Engineer: A phenylalanine beside a strand edge marks this site on a glutaredoxin from Candidatus Marinimicrobia. The binder is a nanobody, numbered sequentially.

Target: MKEGLKREQNTKIDVKLFVTNLCPQCVIAIDRIDRIARNNKQIDVEIVNVSNGSAGAQQFEKLTDTPYFLIQEKYVVPGTSSENYILNALKTAGAIV

Starting nanobody: QVQLQESGGGLVQAGGSLRLSCAASGITISDVTMAWYRQTPGKQRERIAIIEPDGIIRYVDSVKGRFTISRDDAKNTMYLQMNSLIPEDTAVYYCNLLEERNLIGILFWGRGTQVTVSS

Computed backbone of the complex, before any changes:
């Protein structure tokens, strides 16, 4: 079997976490992705609060119920997911290693 | 494999009309929420119209009354009828859909089609 080539270490995985104000589950989701990012330096996390901005526009921009992760502009994962489920989703999204 | 292909963009005079199409394969579009977005240079992509499986349709205020989203289930194609076009409607228009699964939702995007509205 051919040994796999080492991958480039500088590829970043873009993760957005969409949240709202007054959201206990969002606090939990933030804590989980922060822990994952500390252990996986290739992950770049942005927190997007859909409660900020003009009225009505915030709700129109939501893809689904908050909290949720959008990984690599493609994969949508419930923000209430366990840390292991989030990790598996990152691996599925082409997160290497 | 889900694929989306937009068509119908082009150059049009202000006050004119265009009809955009988003042809889908690999998924039945009547089962999923689909949307139109647009993006101008230097700005974030903006969602402008939504159609849900139950037939609920929503628009951003800037296009209400001028744009109409629809779908043809037999052709598996979503449409955006764009009337009374103004130069501010100039953008790349994208369609997308969200395929929700038990484990991971997947957001599929089209390649985009340019709409240019001249004065």
């Amino acid at each position: 079997m051919k040994e796999g080539l080492k991958r480039e270490q500088n590829t970043k995985i873009d993760v957005k976490l969409f949240v709202t104000n007054l959201c206990p589950q969002c606090v939990i989701a933030i804590d989980r992705i922060d822990r994952i990012a500390r252990n996986n330096k290739q992950i770049d996390v942005e927190i997007v609060n859909v409660s900020n901005g003009s009225a009505g526009a915030q709700q129109f921009e939501k893809l689904t119920d908050t909290p949720y992760f959008l990984i690599q502009e493609k994969y949508v994962v419930p923000g209430t997911s366990s840390e292991n489920y989030i990790l598996n989703a990152l691996k599925t999204a082409g997160a290497i290693v | 494999q889900v694929q989306l292909q937009e068509s119908g963009g082009g150059l049009v005079q202000a006050g004119g009309s265009l009809r955009l199409s988003c042809a889908a394969s690999g998924i039945t579009i009547s089962d999923v929420t689909m949307a139109w977005y647009r993006q101008t240079p230097g700005k974030q992509r903006e969602r402008i119209a939504i159609i849900e499986p139950d037939g609920i349709i929503r628009y951003v205020d800037s296009v209400k009354g001028r744009f109409t989203i629809s779908r043809d289930d037999a052709k598996n194609t979503m449409y955006l009828q764009m009337n009374s076009l103004i130069p501010e409607d100039t953008a790349v228009y994208y369609c997308n859909l969200l395929e929700e699964r038990n484990l991971i939702g997947i957001l599929f995007w089209g390649r985009g089609t340019q709409v240019t509205v001249s004065s």

Analyst: That is target Phe60, against the binder's framework and CDR2, while CDR3 pairs with the target strand at Lys74 and Val76. Every structure and binding effect here is computed, not measured.

Engineer: What does a round of T28D, L98R and E100R do?

Analyst: In CDR3, Leu98 rests on target Val76 and Glu100 grazes Thr64; Thr28 in CDR1 has no steady partner. Predicted affinity falls sharply, with no reliable pose. Arginine may suit that greasy valine poorly.

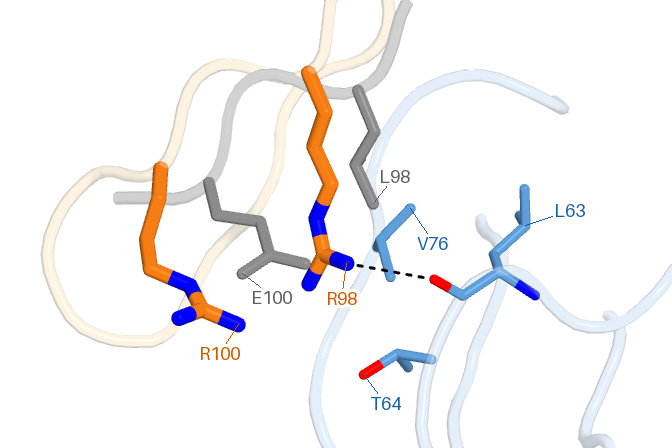
L98R and E100R near target Leu63, Thr64 and Val76, with old side chains gray, new ones orange and target residues blue. Here and below, any dashes link polar atoms that lie close in one sampled model; the text counts only contacts that most of the models share.

Engineer: And G105I with L107D?

Analyst: Gly105 makes a backbone hydrogen bond with target Val76; Leu107 does likewise with Lys74 and packs against it and Leu63. The modelled interaction gets much weaker. Placement becomes uncertain, possibly because aspartate puts charge into a hydrophobic contact.

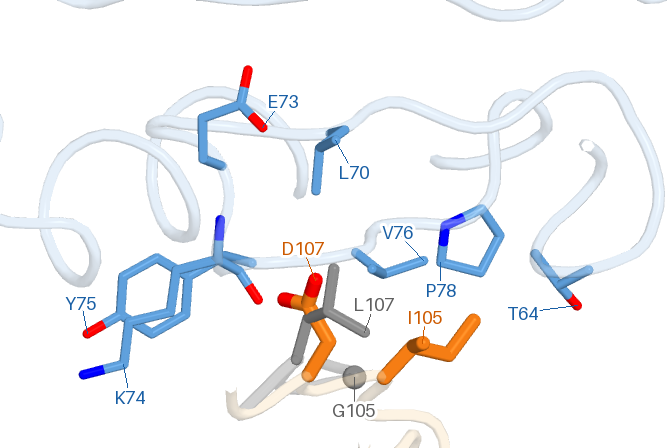
G105I and L107D overlaid on the parent pose, near target Lys74 and Val76.

Engineer: What about G105S and L107F?

Analyst: These replace the same strand-pairing residues. Predicted affinity decreases steeply, and no dependable complex emerges. The ring may be too bulky, though serine could also be responsible.

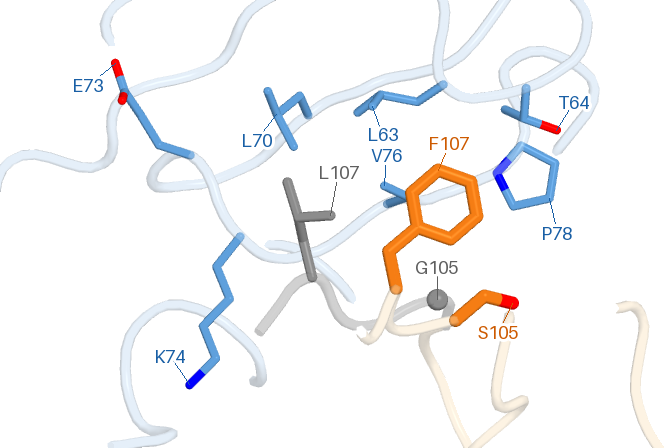
G105S and L107F near target Leu63, Lys74 and Val76.

Engineer: Suppose we take I104K, I106L and L107M.

Analyst: Ile104 covers target Tyr75, Val77 and Ala89, Ile106 lies against Lys74 and Tyr75, and Leu107 meets Leu63 and Lys74. Predicted affinity falls a long way. The pose is unresolved; losing isoleucines, whose beta-branching favors strands, may contribute.

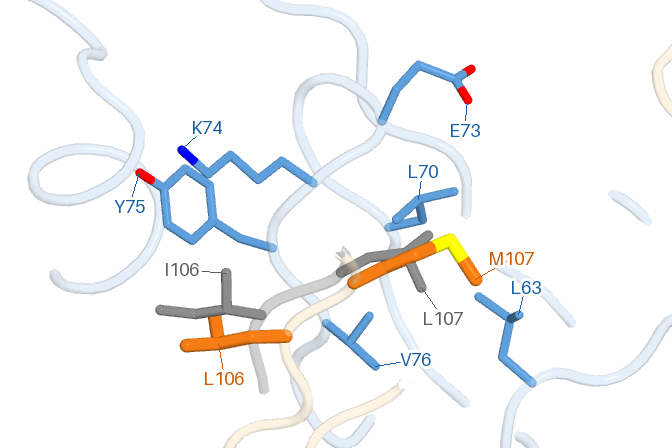
I106L and L107M overlaid on the parent pose, near target Lys74 and Tyr75.

Engineer: How about L103W with L107D?

Analyst: Leu103 packs against target Tyr85 and hydrogen-bonds to it through its backbone, while Leu107 contacts Leu63 and Lys74. The modelled interaction gets far weaker, without a trustworthy pose. Both aspartate variants fare badly, although neither isolates that swap.

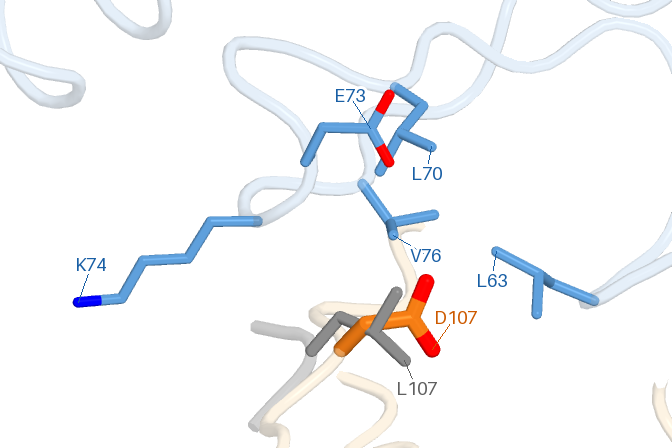
L107D overlaid on the parent pose, near target Leu63 and Lys74.

Engineer: What happens with L98Y and L103V?

Analyst: The old leucines touch target Val76 and Tyr85, respectively. Predicted affinity rises, and this becomes the parent sequence. Tyr98 keeps the Val76 contact, and Val103 sits on Pro78 instead. Binder Arg45 gains a salt bridge to Glu73, and binder Arg58 packs against Phe60. Better nonpolar fit is plausible, but the swaps share the credit.

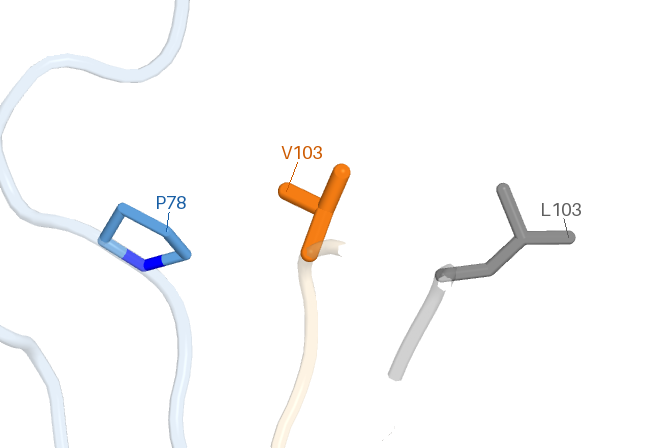
L103V beside target Pro78, with the old binder laid onto the new pose.

Engineer: Then E52Y, G105I and L107I?

Analyst: Glu52 in CDR2 has no steady partner, while Gly105 and Leu107 pair with target Val76 and Lys74. Predicted affinity increases, so all three carry forward. The pose shifts but the pairing survives, with Ile105 against target Leu63, Thr64 and Val76, and Ile107 against Phe60, Lys74 and Val76. Tyr52 hydrogen-bonds to the target's Glu61 backbone and leans on Lys62.

Binder Asp54 and Arg58 form salt bridges with Lys62 and Glu61, and Tyr98 reaches Phe60, while binder Arg45 loses its bridge and Arg47 leaves Phe60. The isoleucines probably brace the strand and bury more surface. G105I is evidently tolerated here, which points to aspartate as the earlier problem.

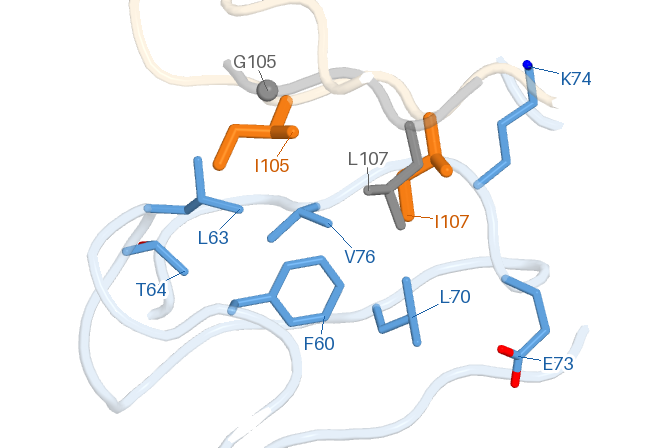
G105I and L107I near target Phe60, Leu63, Lys74 and Val76.

Engineer: What do Y98R and E100T give?

Analyst: Tyr98 now lies on target Phe60 and Leu63, and Glu100 brushes Leu63. There is a large decrease in predicted affinity. No clear binding mode remains, perhaps because a charged side chain replaces a ring on nonpolar surface.

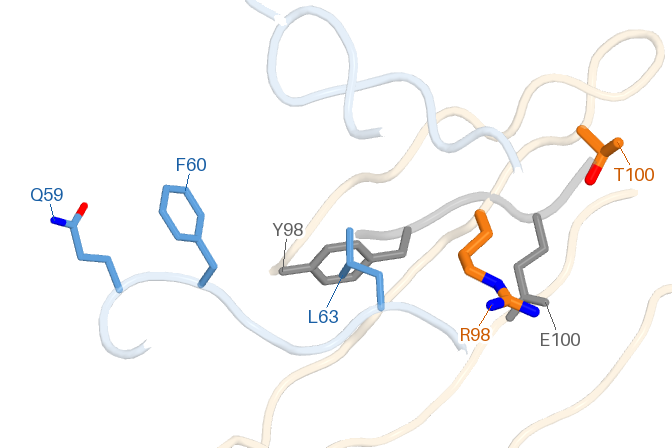
Y98R and E100T near target Phe60 and Leu63.

Engineer: And Y52L, I104L and I106V?

Analyst: Tyr52 holds target Glu61 and Lys62, Ile104 touches Val77 and Tyr85, and Ile106 meets Lys74 and Tyr75. Predicted affinity falls heavily, leaving the docking uncertain. Leucine cannot make the tyrosine's side-chain hydrogen bond, and the subtler CDR3 changes may disturb packing too.

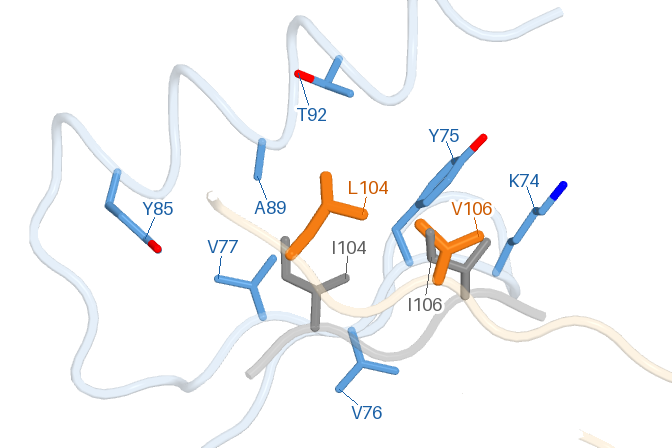
I104L and I106V near target Tyr75, Val77 and Tyr85.

Engineer: Where do I56R and F108I lead?

Analyst: Ile56 in CDR2 only skims target Lys62, and Phe108 in CDR3 skims Lys74. The modelled interaction gets much weaker, with no credible pose. Such light contacts hardly explain it, though arginine might repel Lys62.

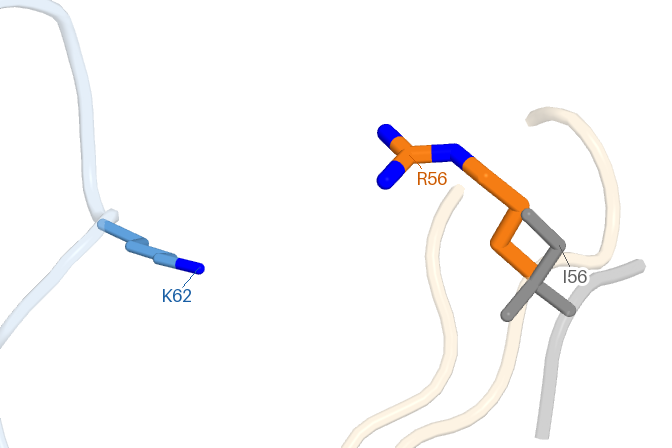
I56R beside target Lys62.

Engineer: What about Y98K with F108S?

Analyst: Tyr98 covers target Phe60 and Leu63; Phe108 hardly reaches Lys74. Predicted affinity decreases. In a shifted pose, Lys98 just grazes Glu61 and Leu63, and Ser108 hydrogen-bonds to Lys74. Binder Tyr37 and Gln44 pick up target Glu61 and Gln59, but the CDR2 salt bridges and Tyr52's packing disappear. The new contacts apparently cannot repay those losses.

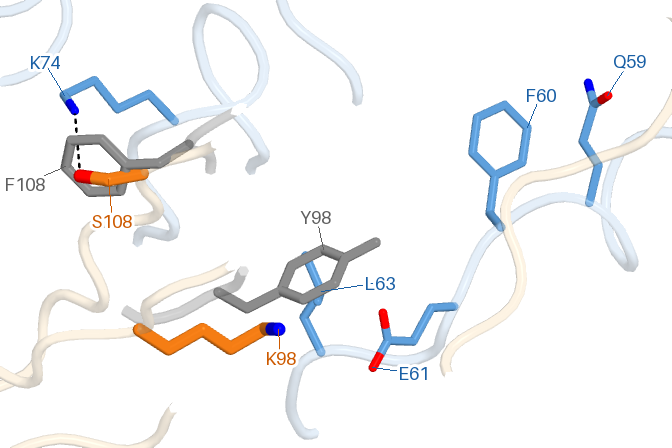
Y98K and F108S near target Phe60, Glu61, Leu63 and Lys74.

Engineer: Consider D54N, I107Y and F108W.

Analyst: Asp54 bridges to target Lys62, Ile107 nestles among Phe60, Lys74 and Val76, and Phe108 brushes Lys74. Predicted affinity falls steeply and the complex is poorly defined. Asparagine forfeits the charge pairing, and larger rings may crowd the strand.

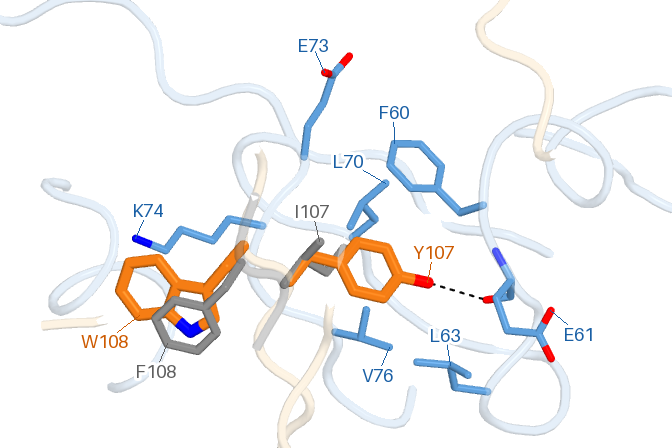
I107Y and F108W near target Phe60, Lys74 and Val76.

Engineer: How do Y98T, V103W and I106Y fare?

Analyst: Tyr98 contacts target Phe60 and Leu63, Val103 contacts Pro78 and Tyr85, and Ile106 contacts Lys74 and Tyr75. The modelled interaction gets far weaker, with no convincing arrangement. Threonine may cover too little, and the new rings may overfill their places.

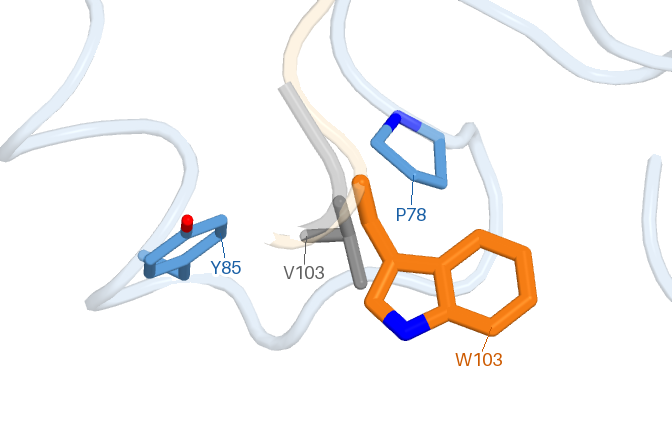
V103W overlaid on the parent pose, near target Pro78 and Tyr85.

Engineer: And Y52E, Y98R and I106L?

Analyst: Tyr52 engages target Glu61 and Lys62, Tyr98 Phe60 and Leu63, and Ile106 Lys74 and Tyr75. A large fall in predicted affinity follows. The pose is unreliable, plausibly because both interface tyrosines give way to charges.

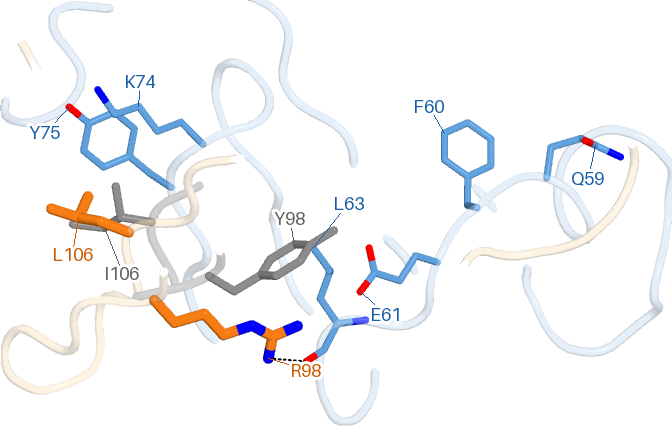
Y98R and I106L near target Phe60, Leu63 and Tyr75.

Engineer: What comes of Y52R, I56F and I107L?

Analyst: Tyr52 and, faintly, Ile56 touch target Lys62, while Ile107 meets Phe60, Lys74 and Val76. Predicted affinity decreases greatly, and the binder has no settled position. Leu107 is compatible with the starting pose, so suspicion leans toward CDR2, including arginine beside Lys62.

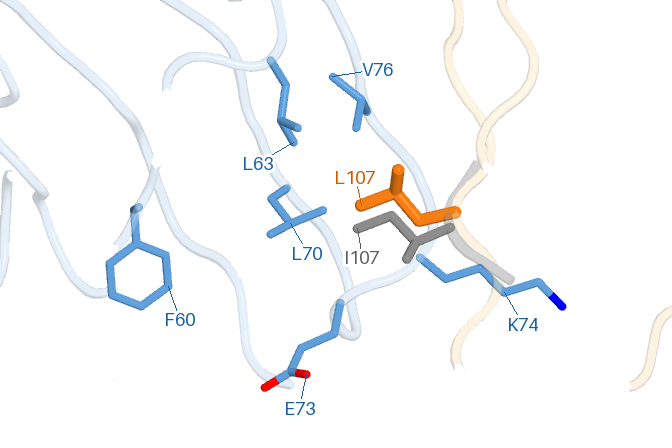
I107L near target Phe60, Lys74 and Val76.

Engineer: What about I56S, R101V and N102D?

Analyst: Ile56 skims target Lys62; Arg101 and Asn102 in CDR3 have no lasting contact. The modelled interaction gets stronger, making this the parent sequence. Ser56 hydrogen-bonds to Lys62, while Val101 and Asp102 still lack steady partners. The bond may help, as may a more negative binder facing target lysines, but nothing separates these effects.

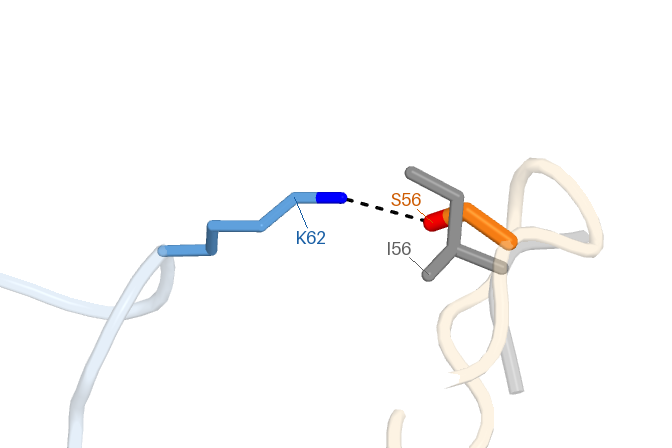
I56S beside target Lys62.

Engineer: How about Y98I, I105L and I107Y?

Analyst: Tyr98, Ile105 and Ile107 together cover target Phe60, Leu63 and Val76. Predicted affinity falls sharply, with no dependable pose. All the replacements offer hydrophobic surface, so shape probably matters as well.

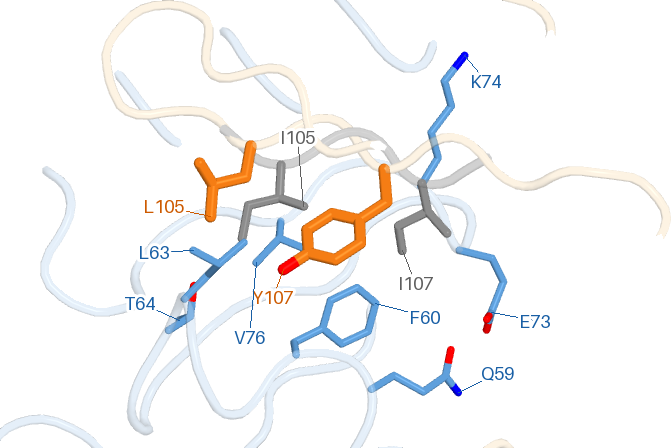
I105L and I107Y near target Phe60, Leu63 and Val76.

Engineer: And I105L, I107T and F108L?

Analyst: Ile105 and Ile107 pair with target Val76 and Lys74, and Phe108 grazes Lys74. The modelled interaction gets much weaker and the placement doubtful. Threonine keeps beta-branching but loses nonpolar bulk, and Leu105 may fit poorly.

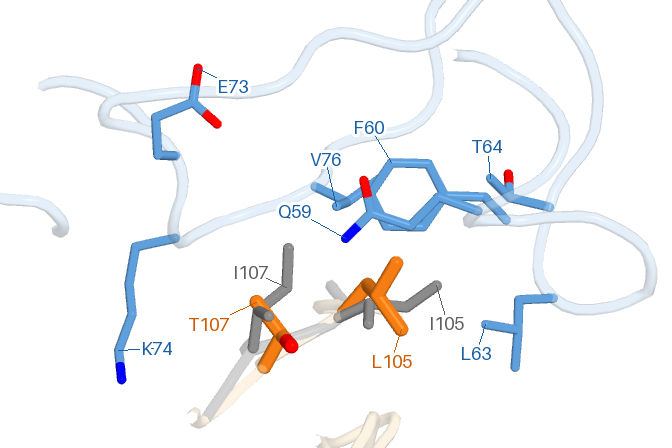
I105L and I107T overlaid on the parent pose, near target Lys74 and Val76.

Engineer: Which design comes out best overall?

Analyst: The one carrying E52Y, I56S, L98Y, R101V, N102D, L103V, G105I and L107I. Its predicted affinity is far above the starting design's, with a confidently modelled interface.

Final nanobody: QVQLQESGGGLVQAGGSLRLSCAASGITISDVTMAWYRQTPGKQRERIAIIYPDGSIRYVDSVKGRFTISRDDAKNTMYLQMNSLIPEDTAVYYCNLYEEVDVIIIIFWGRGTQVTVSS

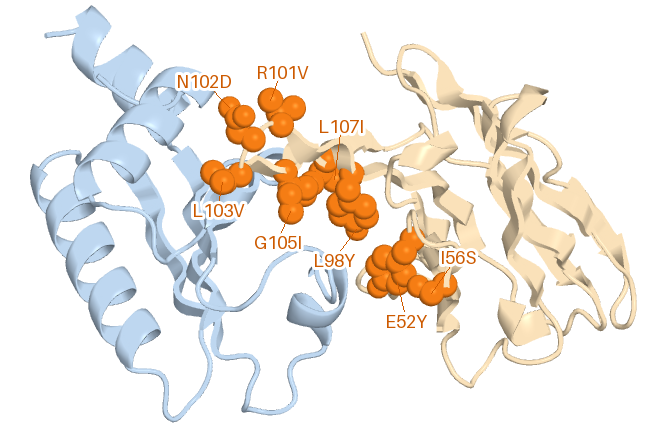
The final complex, with target pale blue, binder pale orange and side chains that differ from the start as orange spheres.

Engineer: So what does this target want?

Analyst: The predictions favor a hydrophobic CDR3 strand pairing with the backbone of target Lys74 and Val76. Isoleucines at binder positions 105 and 107 cover Leu63, Val76 and Phe60, while those at 104 and 106 meet Val77 and Tyr75. Position 98 suits tyrosine over Phe60 and Leu63, and 103 a compact valine against Pro78 and Tyr85. In CDR2, Tyr52, Ser56 and Arg58 supply polar partners for target Glu61 and Lys62.

They disfavor positive charge at binder position 98, aspartate or rings at 107, tryptophan at 103, and arginine near target Lys62. Because swaps always come in groups, these are patterns across combinations, and each single preference remains an inference.